Client: The target is 7,8-dihydroneopterin aldolase from Nitriliruptoria, and the site spans helices, loops and strands. My binder is a nanobody.

Target sequence: MGAGDRIELVGLRAYGRHGVQPEEHTRGQPFVVDVTLSVDLRGAGASDALRDTVDYGALADRVRAAITDTRFDLIEALAEHVAGLALDEPRVEEASVRVAKPHAPVPADVGEVAVSVTRSRESAS

Starting nanobody: QVQLQESGGGLVQAGGSLRLSCAASGSSVSLYNSTWYRQAPGKQREWVATMTRDGSTTYASSVEGRFTLSRDNAKNTVYLQMNSLKPEDTAVYYCNLGRGYLSYWGQGTQVTVSS

Structure prediction before any mutation:
């Protein structure tokens, strides 16, 4: 586990069609995604060089595209997919992803439905 | 089962060169991003260089211009050519084949650069 240095993409909102209900597929709804990247920031902090850090602008665009351009039944699967995008960045040791449906079509009075996953590089030895 | 074996490490004087190899079995190297990491005693693992599946390469700024990645798909092997070596490059070097959070690691090869 890293030293606690993190990059956070907080509150990335986009429209998507994830869910099991037919109206979710046809009408869509907003999703809110948070991504926390565990990464050693000391090199970039010392050099002040863009190349020494994660290109979080490009990552944010890929996450936005994942929300809009893919379709999963479960937000657990979307969260897994986003974690994989984050871990394709070689500097990232661990990614935590939260996917929320602020307007989820559930029969109970809840503020939102969300899932959170944390993934790191799997070792095969 | 994907397995990786690094080789080519050793002792070299500053200014010298080494070529590390990462031979894979069980799957093709071209299906993954190919990355070298290194770890010096008492330090966190550090990213060195990556070749994406399409063959594009990127390098940590500390090694850019001195290290070169290449891939030989016929031998299912990734290479790290290390030139102009410095004592600061001393570390165990690990090869990684990865796709998202799924990754495979070798056991590492020691590189020691003396002044």

Consultant: Every structure and change in binding I describe is predicted, not measured. Numbering runs sequentially along each chain, without an antibody scheme. At the start, the binder's framework supplies much of the contact: Tyr37 and Trp47 meet target Pro90, while Gln44 hydrogen bonds to target Arg42. CDR3 reaches target Leu87 and Asp88.

Client: True or false: relative to the starting nanobody, Thr35His would favor binding.

Consultant: True, as predicted, and this candidate becomes the current lead. Both threonine and histidine at this CDR1 position only graze target Pro90, so the contacts don't explain the gain.

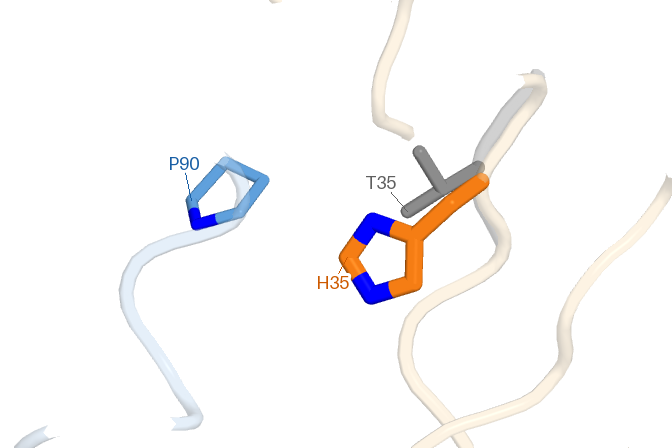
Thr35His beside target Pro90, with the old side chain gray, the new one orange and target residues blue. The close-ups each come from a single predicted structure, whose polar contacts are dashed; some don't hold up in repeat predictions, and the text doesn't count them.

Client: How do you rate Tyr59Asp?

Consultant: Beneficial, by prediction, so it joins His35 in the current lead. The CDR2 tyrosine has no lasting target contact, whereas aspartate makes a salt bridge and a backbone hydrogen bond with target Arg51. Pairing opposite charges probably accounts for the gain.

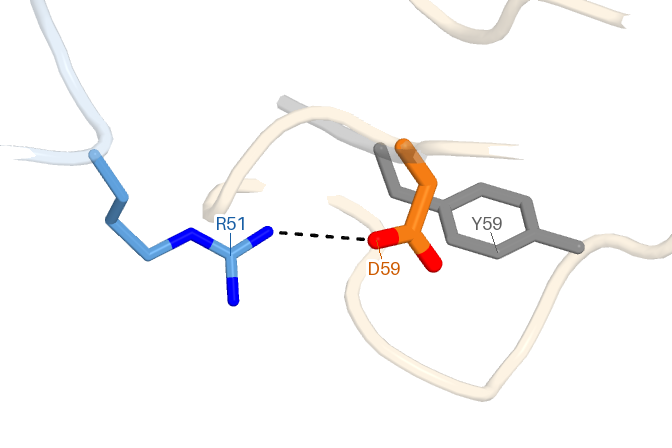
Tyr59Asp beside target Arg51.

Client: Is Tyr101Arg better, worse or the same as the current lead?

Consultant: Predicted to be worse, so tyrosine stays. In the current lead, this CDR3 residue rests against target Glu80 and Arg119, its backbone bonding to Ser123. Arginine forms salt bridges with target Glu80 and Glu122, but brings its positive charge near Arg119. Binder Tyr37 also loses target Arg121, and binder Arg45 loses its salt bridge to target Glu93. Those costs may outweigh the new pairings.

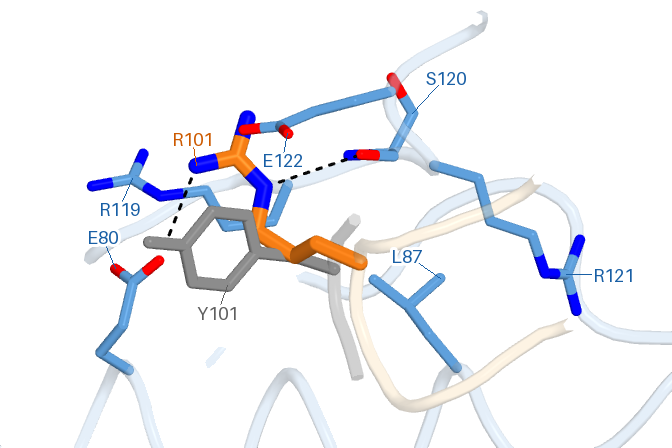
Tyr101Arg among target Glu80, Leu87, Arg119 and Glu122.

Client: Would Ser28Thr be preferred over the current lead?

Consultant: No; neither is expected to bind better, and serine stays. With either side chain, this CDR1 position makes no persistent contact with the target.

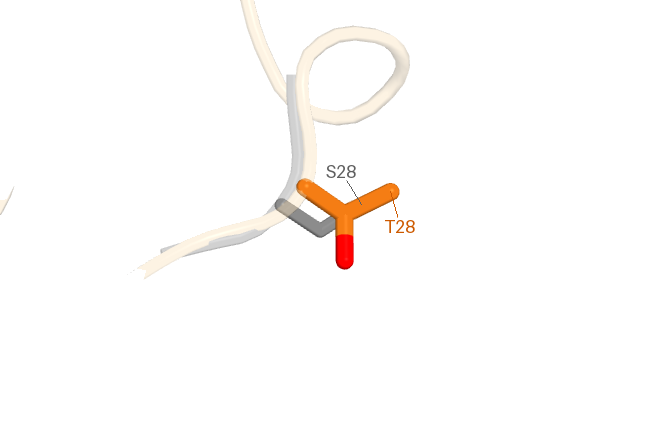
Ser28Thr, with no target residue near enough to draw.

Client: True or false: His35Leu + Thr50Leu + Tyr101Ile would favor binding.

Consultant: True in the prediction, and all three enter the current lead. Leu35 lies against target Pro90, as histidine by now does, and Leu50 in CDR2 makes firm contact with that proline where threonine only brushes it. Ile101 gives up the backbone bond to target Ser123, but keeps Glu80 and Arg119 and adds Ala83 and Leu87. Binder Trp105 gains contact with target Ser123. Better nonpolar packing is a plausible cause, though no single edit can take the credit.

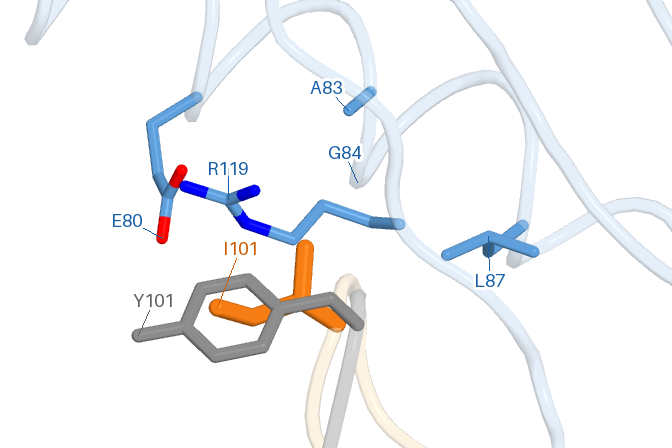
Tyr101Ile among target Glu80, Ala83, Leu87 and Arg119.

Client: Rate Ile101Glu as an edit.

Consultant: Very harmful, the prediction says. Glutamate loses target Ala83 and Leu87 and puts a negative charge near Glu80, probably a poor match for this patch. Despite a new backbone bond to target Glu122, the binder shifts and its Tyr37 loses the hydrogen bonds to target Pro90 and Arg121.

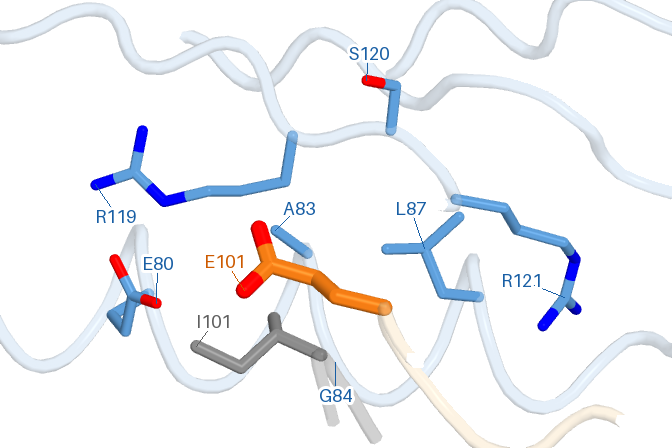
Ile101Glu among target Glu80, Ala83, Leu87 and Arg119.

Client: Is Ile101Val better, worse or the same?

Consultant: About the same in predicted binding, so isoleucine stays. The shorter valine no longer reaches target Leu87 but still meets Glu80, Ala83 and Arg119, which apparently suffices.

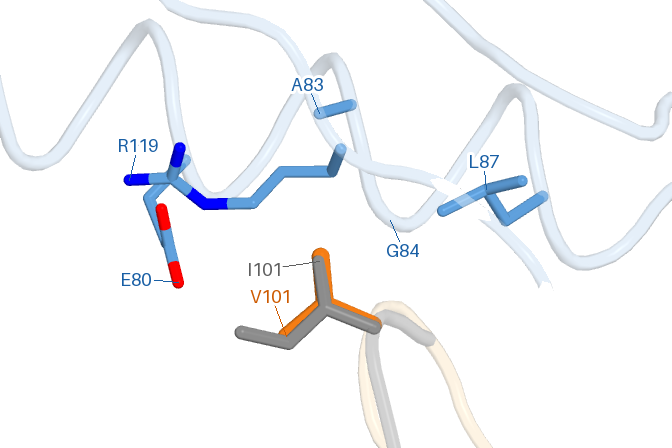
Ile101Val among target Glu80, Ala83, Leu87 and Arg119.

Client: Would Leu35Ile + Asp59Arg + Gly100Ser be preferred?

Consultant: No, the current lead is expected to bind far better. Ile35 still touches target Pro90, and Ser100 in CDR3 keeps the backbone bond to target Asp88. Arg59 retains its backbone bond to target Arg51 but loses the salt bridge. The charge reversal is a natural suspect, but this candidate can't separate the three edits.

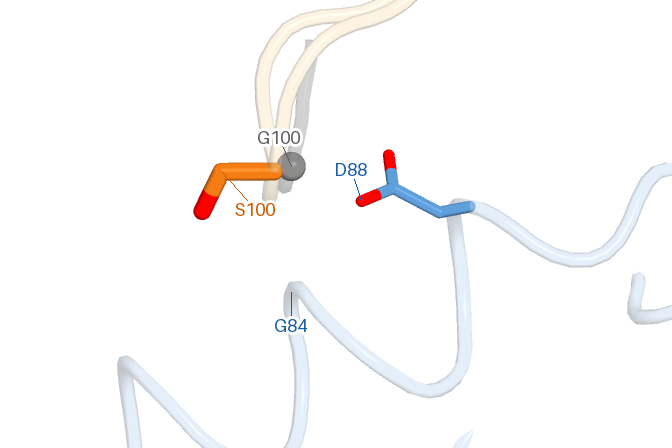
Gly100Ser beside target Gly84 and Asp88.

Client: True or false: Ser28Thr, now on the current lead, would favor binding.

Consultant: False; predicted binding is again essentially unaffected, and the edit is left out. Neither residue engages the target in this setting either.

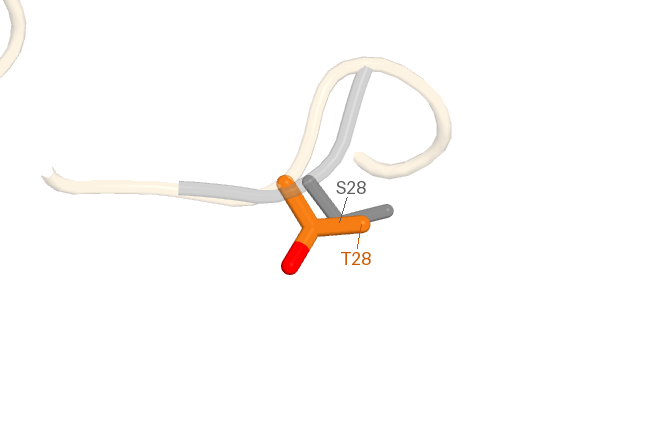
Ser28Thr, with no target residue within drawing range.

Client: How would you rate Gly100Arg + Ile101Val + Ser103Glu?

Consultant: Very harmful, by prediction. In the current lead, Gly100 bonds to target Asp88, Ile101 covers the patch around target Ala83, and Ser103 bonds to the backbone of target Arg121. This candidate has no reliable modelled placement, so its contacts can't be read. Valine alone is tolerated, which casts suspicion on the two new charges.

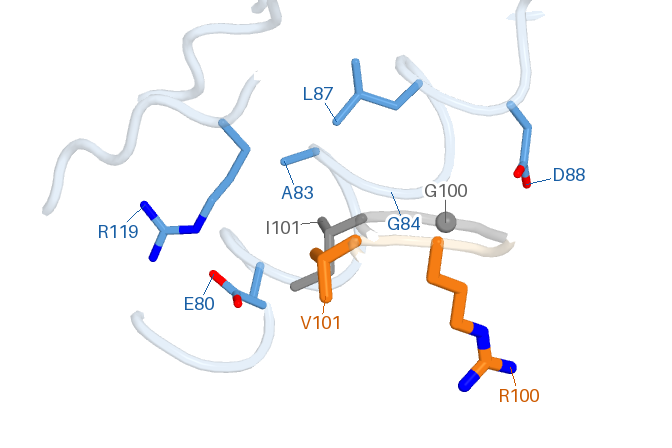
Gly100Arg + Ile101Val laid onto the earlier design's pose, near target Glu80, Ala83, Leu87 and Asp88.

Client: Is Leu35Val better, worse or the same as the current lead?

Consultant: Far worse, as modelled. Valine still touches target Pro90, but the binder repositions: its Asn33 gains target Asp88 and Pro90, while its Tyr37 loses the bonds to target Pro90 and Arg121. A short side chain branching near the backbone may be unable to meet the proline as leucine does.

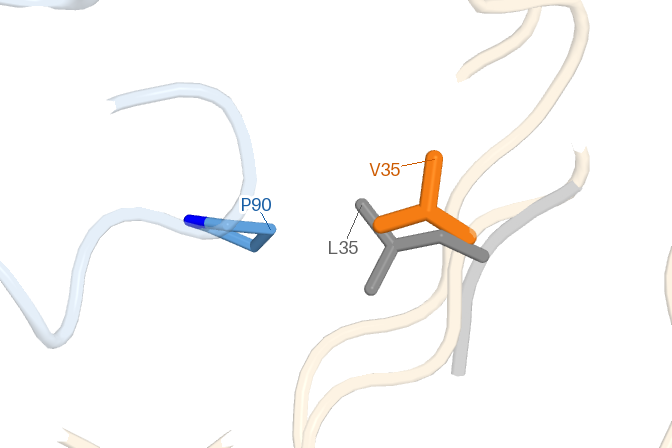
Leu35Val beside target Pro90, with the old binder laid onto the new pose.

Client: Would Gly100Phe be preferred for engaging the target?

Consultant: No, the current lead has far better predicted binding. Phenylalanine keeps the backbone bond to target Asp88 and adds packing against His81, Gly84, Leu85 and Asp88, so the contacts don't explain the drop. Perhaps the loop needs glycine's small size or backbone freedom.

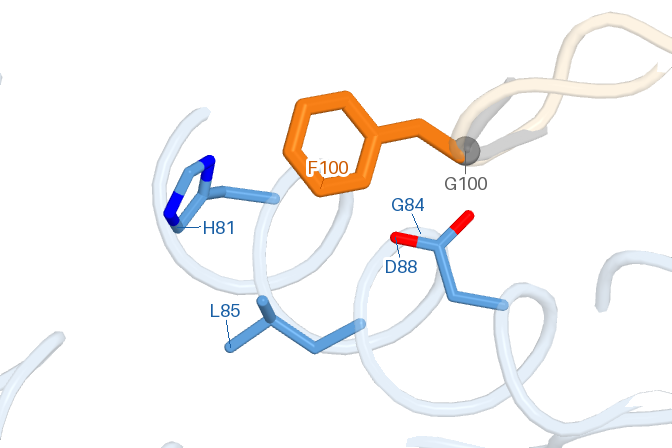
Gly100Phe among target His81, Gly84, Leu85 and Asp88.

Client: True or false: Gly100Lys would favor binding.

Consultant: False; it is predicted to disfavor binding. Lysine preserves the backbone bond to target Asp88 and touches Gly84, but forms no salt bridge. Its smaller penalty could mean that a flexible chain is easier to accommodate here than a ring.

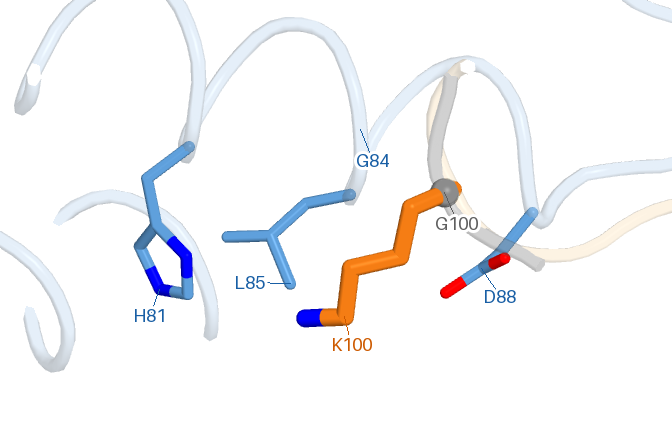
Gly100Lys among target His81, Gly84, Leu85 and Asp88.

Client: Rate Ser103Trp.

Consultant: Very harmful to computed binding. This CDR3 serine lies against target Arg121 and hydrogen bonds to its backbone. Tryptophan loses that bond, though it contacts target Glu93 and Arg121 and makes backbone bonds with Glu122 and Ala124. The binder moves, and its Tyr37 lets go of target Pro90 and Arg121, suggesting the ring is too bulky for the original fit.

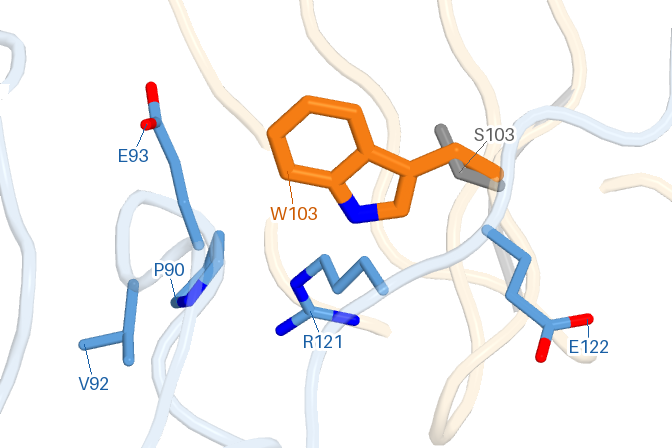
Ser103Trp near target Pro90, Glu93, Arg121 and Glu122, with the old binder laid onto the new pose.

Client: Is Ser103Glu alone better, worse or the same?

Consultant: Far worse in the prediction, with no dependable bound arrangement to compare against serine's hold on target Arg121. A nearby arginine evidently doesn't guarantee that an acid fits. This edit could by itself account for the earlier triple candidate that includes it, though that doesn't clear Gly100Arg.

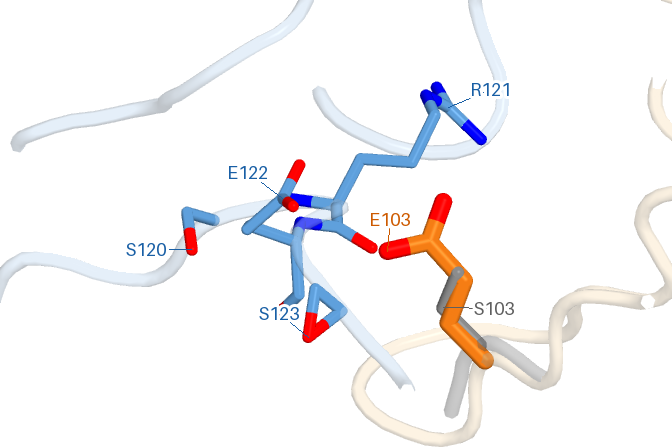
Ser103Glu laid onto the earlier design's pose, near target Ser120, Arg121, Glu122 and Ser123.

Client: Would Asn96Tyr be preferred over the current lead?

Consultant: No, the current lead is modelled to bind far better. The CDR3 asparagine only skims target Arg121, whereas tyrosine presses against it and hydrogen bonds to it. But the pose changes, and although binder Arg53 gains a salt bridge to target Asp88, binder Tyr37 loses target Pro90 and Arg121. The two tyrosines may compete for space.

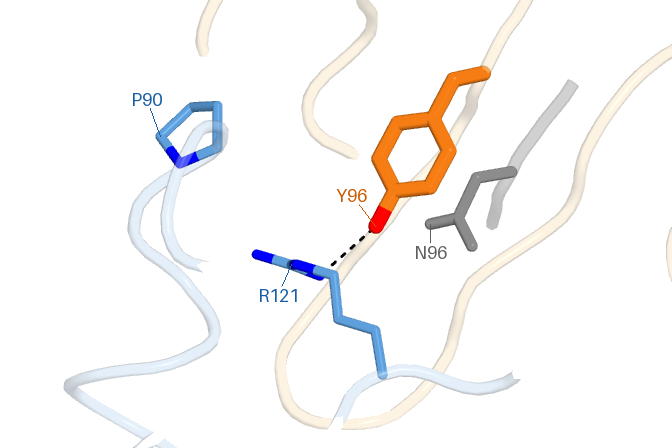
Asn96Tyr beside target Pro90 and Arg121.

Client: True or false: Asn33Lys would favor binding.

Consultant: False; binding is expected to weaken. The CDR1 asparagine hardly reaches target Asp88, while lysine packs against it and forms a salt bridge. Elsewhere, binder Gln44 gains target Asp40 and binder Trp105 loses target Ser123. The contacts give no clear cause, though a salt bridge need not repay the cost of shedding water.

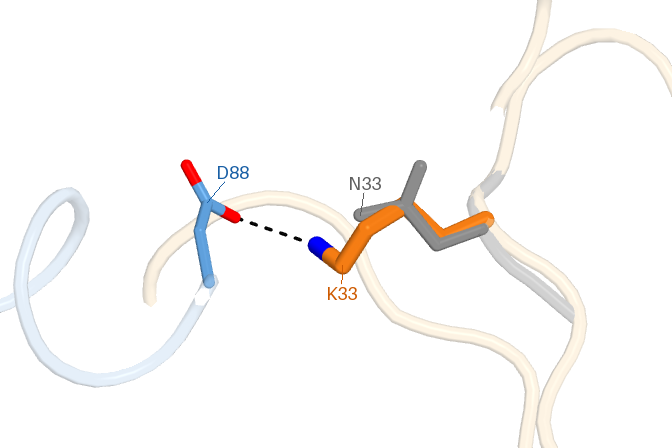
Asn33Lys beside target Asp88.

Client: Which candidate is best overall?

Consultant: The one carrying Thr35Leu + Thr50Leu + Tyr59Asp + Tyr101Ile. It is predicted to bind far better than the start, and its interface is modelled with confidence.

Final sequence: QVQLQESGGGLVQAGGSLRLSCAASGSSVSLYNSLWYRQAPGKQREWVALMTRDGSTTDASSVEGRFTLSRDNAKNTVYLQMNSLKPEDTAVYYCNLGRGILSYWGQGTQVTVSS

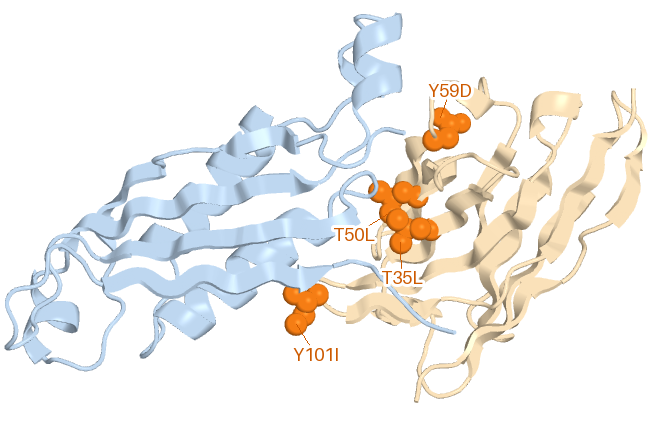
The whole final complex, with the target pale blue, the binder pale orange and side chains that differ from the start as orange spheres.

Client: What does this target want from a binder?

Consultant: The predictions favor nonpolar cover for target Pro90, supplied by binder Leu35, Leu50 and Trp47. They favor aspartate at binder position 59, facing target Arg51, and isoleucine or valine at 101, on the patch around target Ala83. The binder does best with glycine at 100 and serine at 103, bonding to target Asp88 and Arg121 respectively.

The framework carries much of the rest. Tyr37 bonds to target Pro90 and Arg121, and every candidate that loses those bonds fares worse. Gln44, Arg45, Ser61 and Trp105 hold target Arg42, Glu93, Asp52 and Arg121 respectively.

On the binder, the predictions argue against charge at 101, valine at 35, large side chains at 96, 100 or 103, and lysine at 33, while serine and threonine serve equally at 28. Extra contacts alone are no sign of better predicted binding, especially when existing ones give way.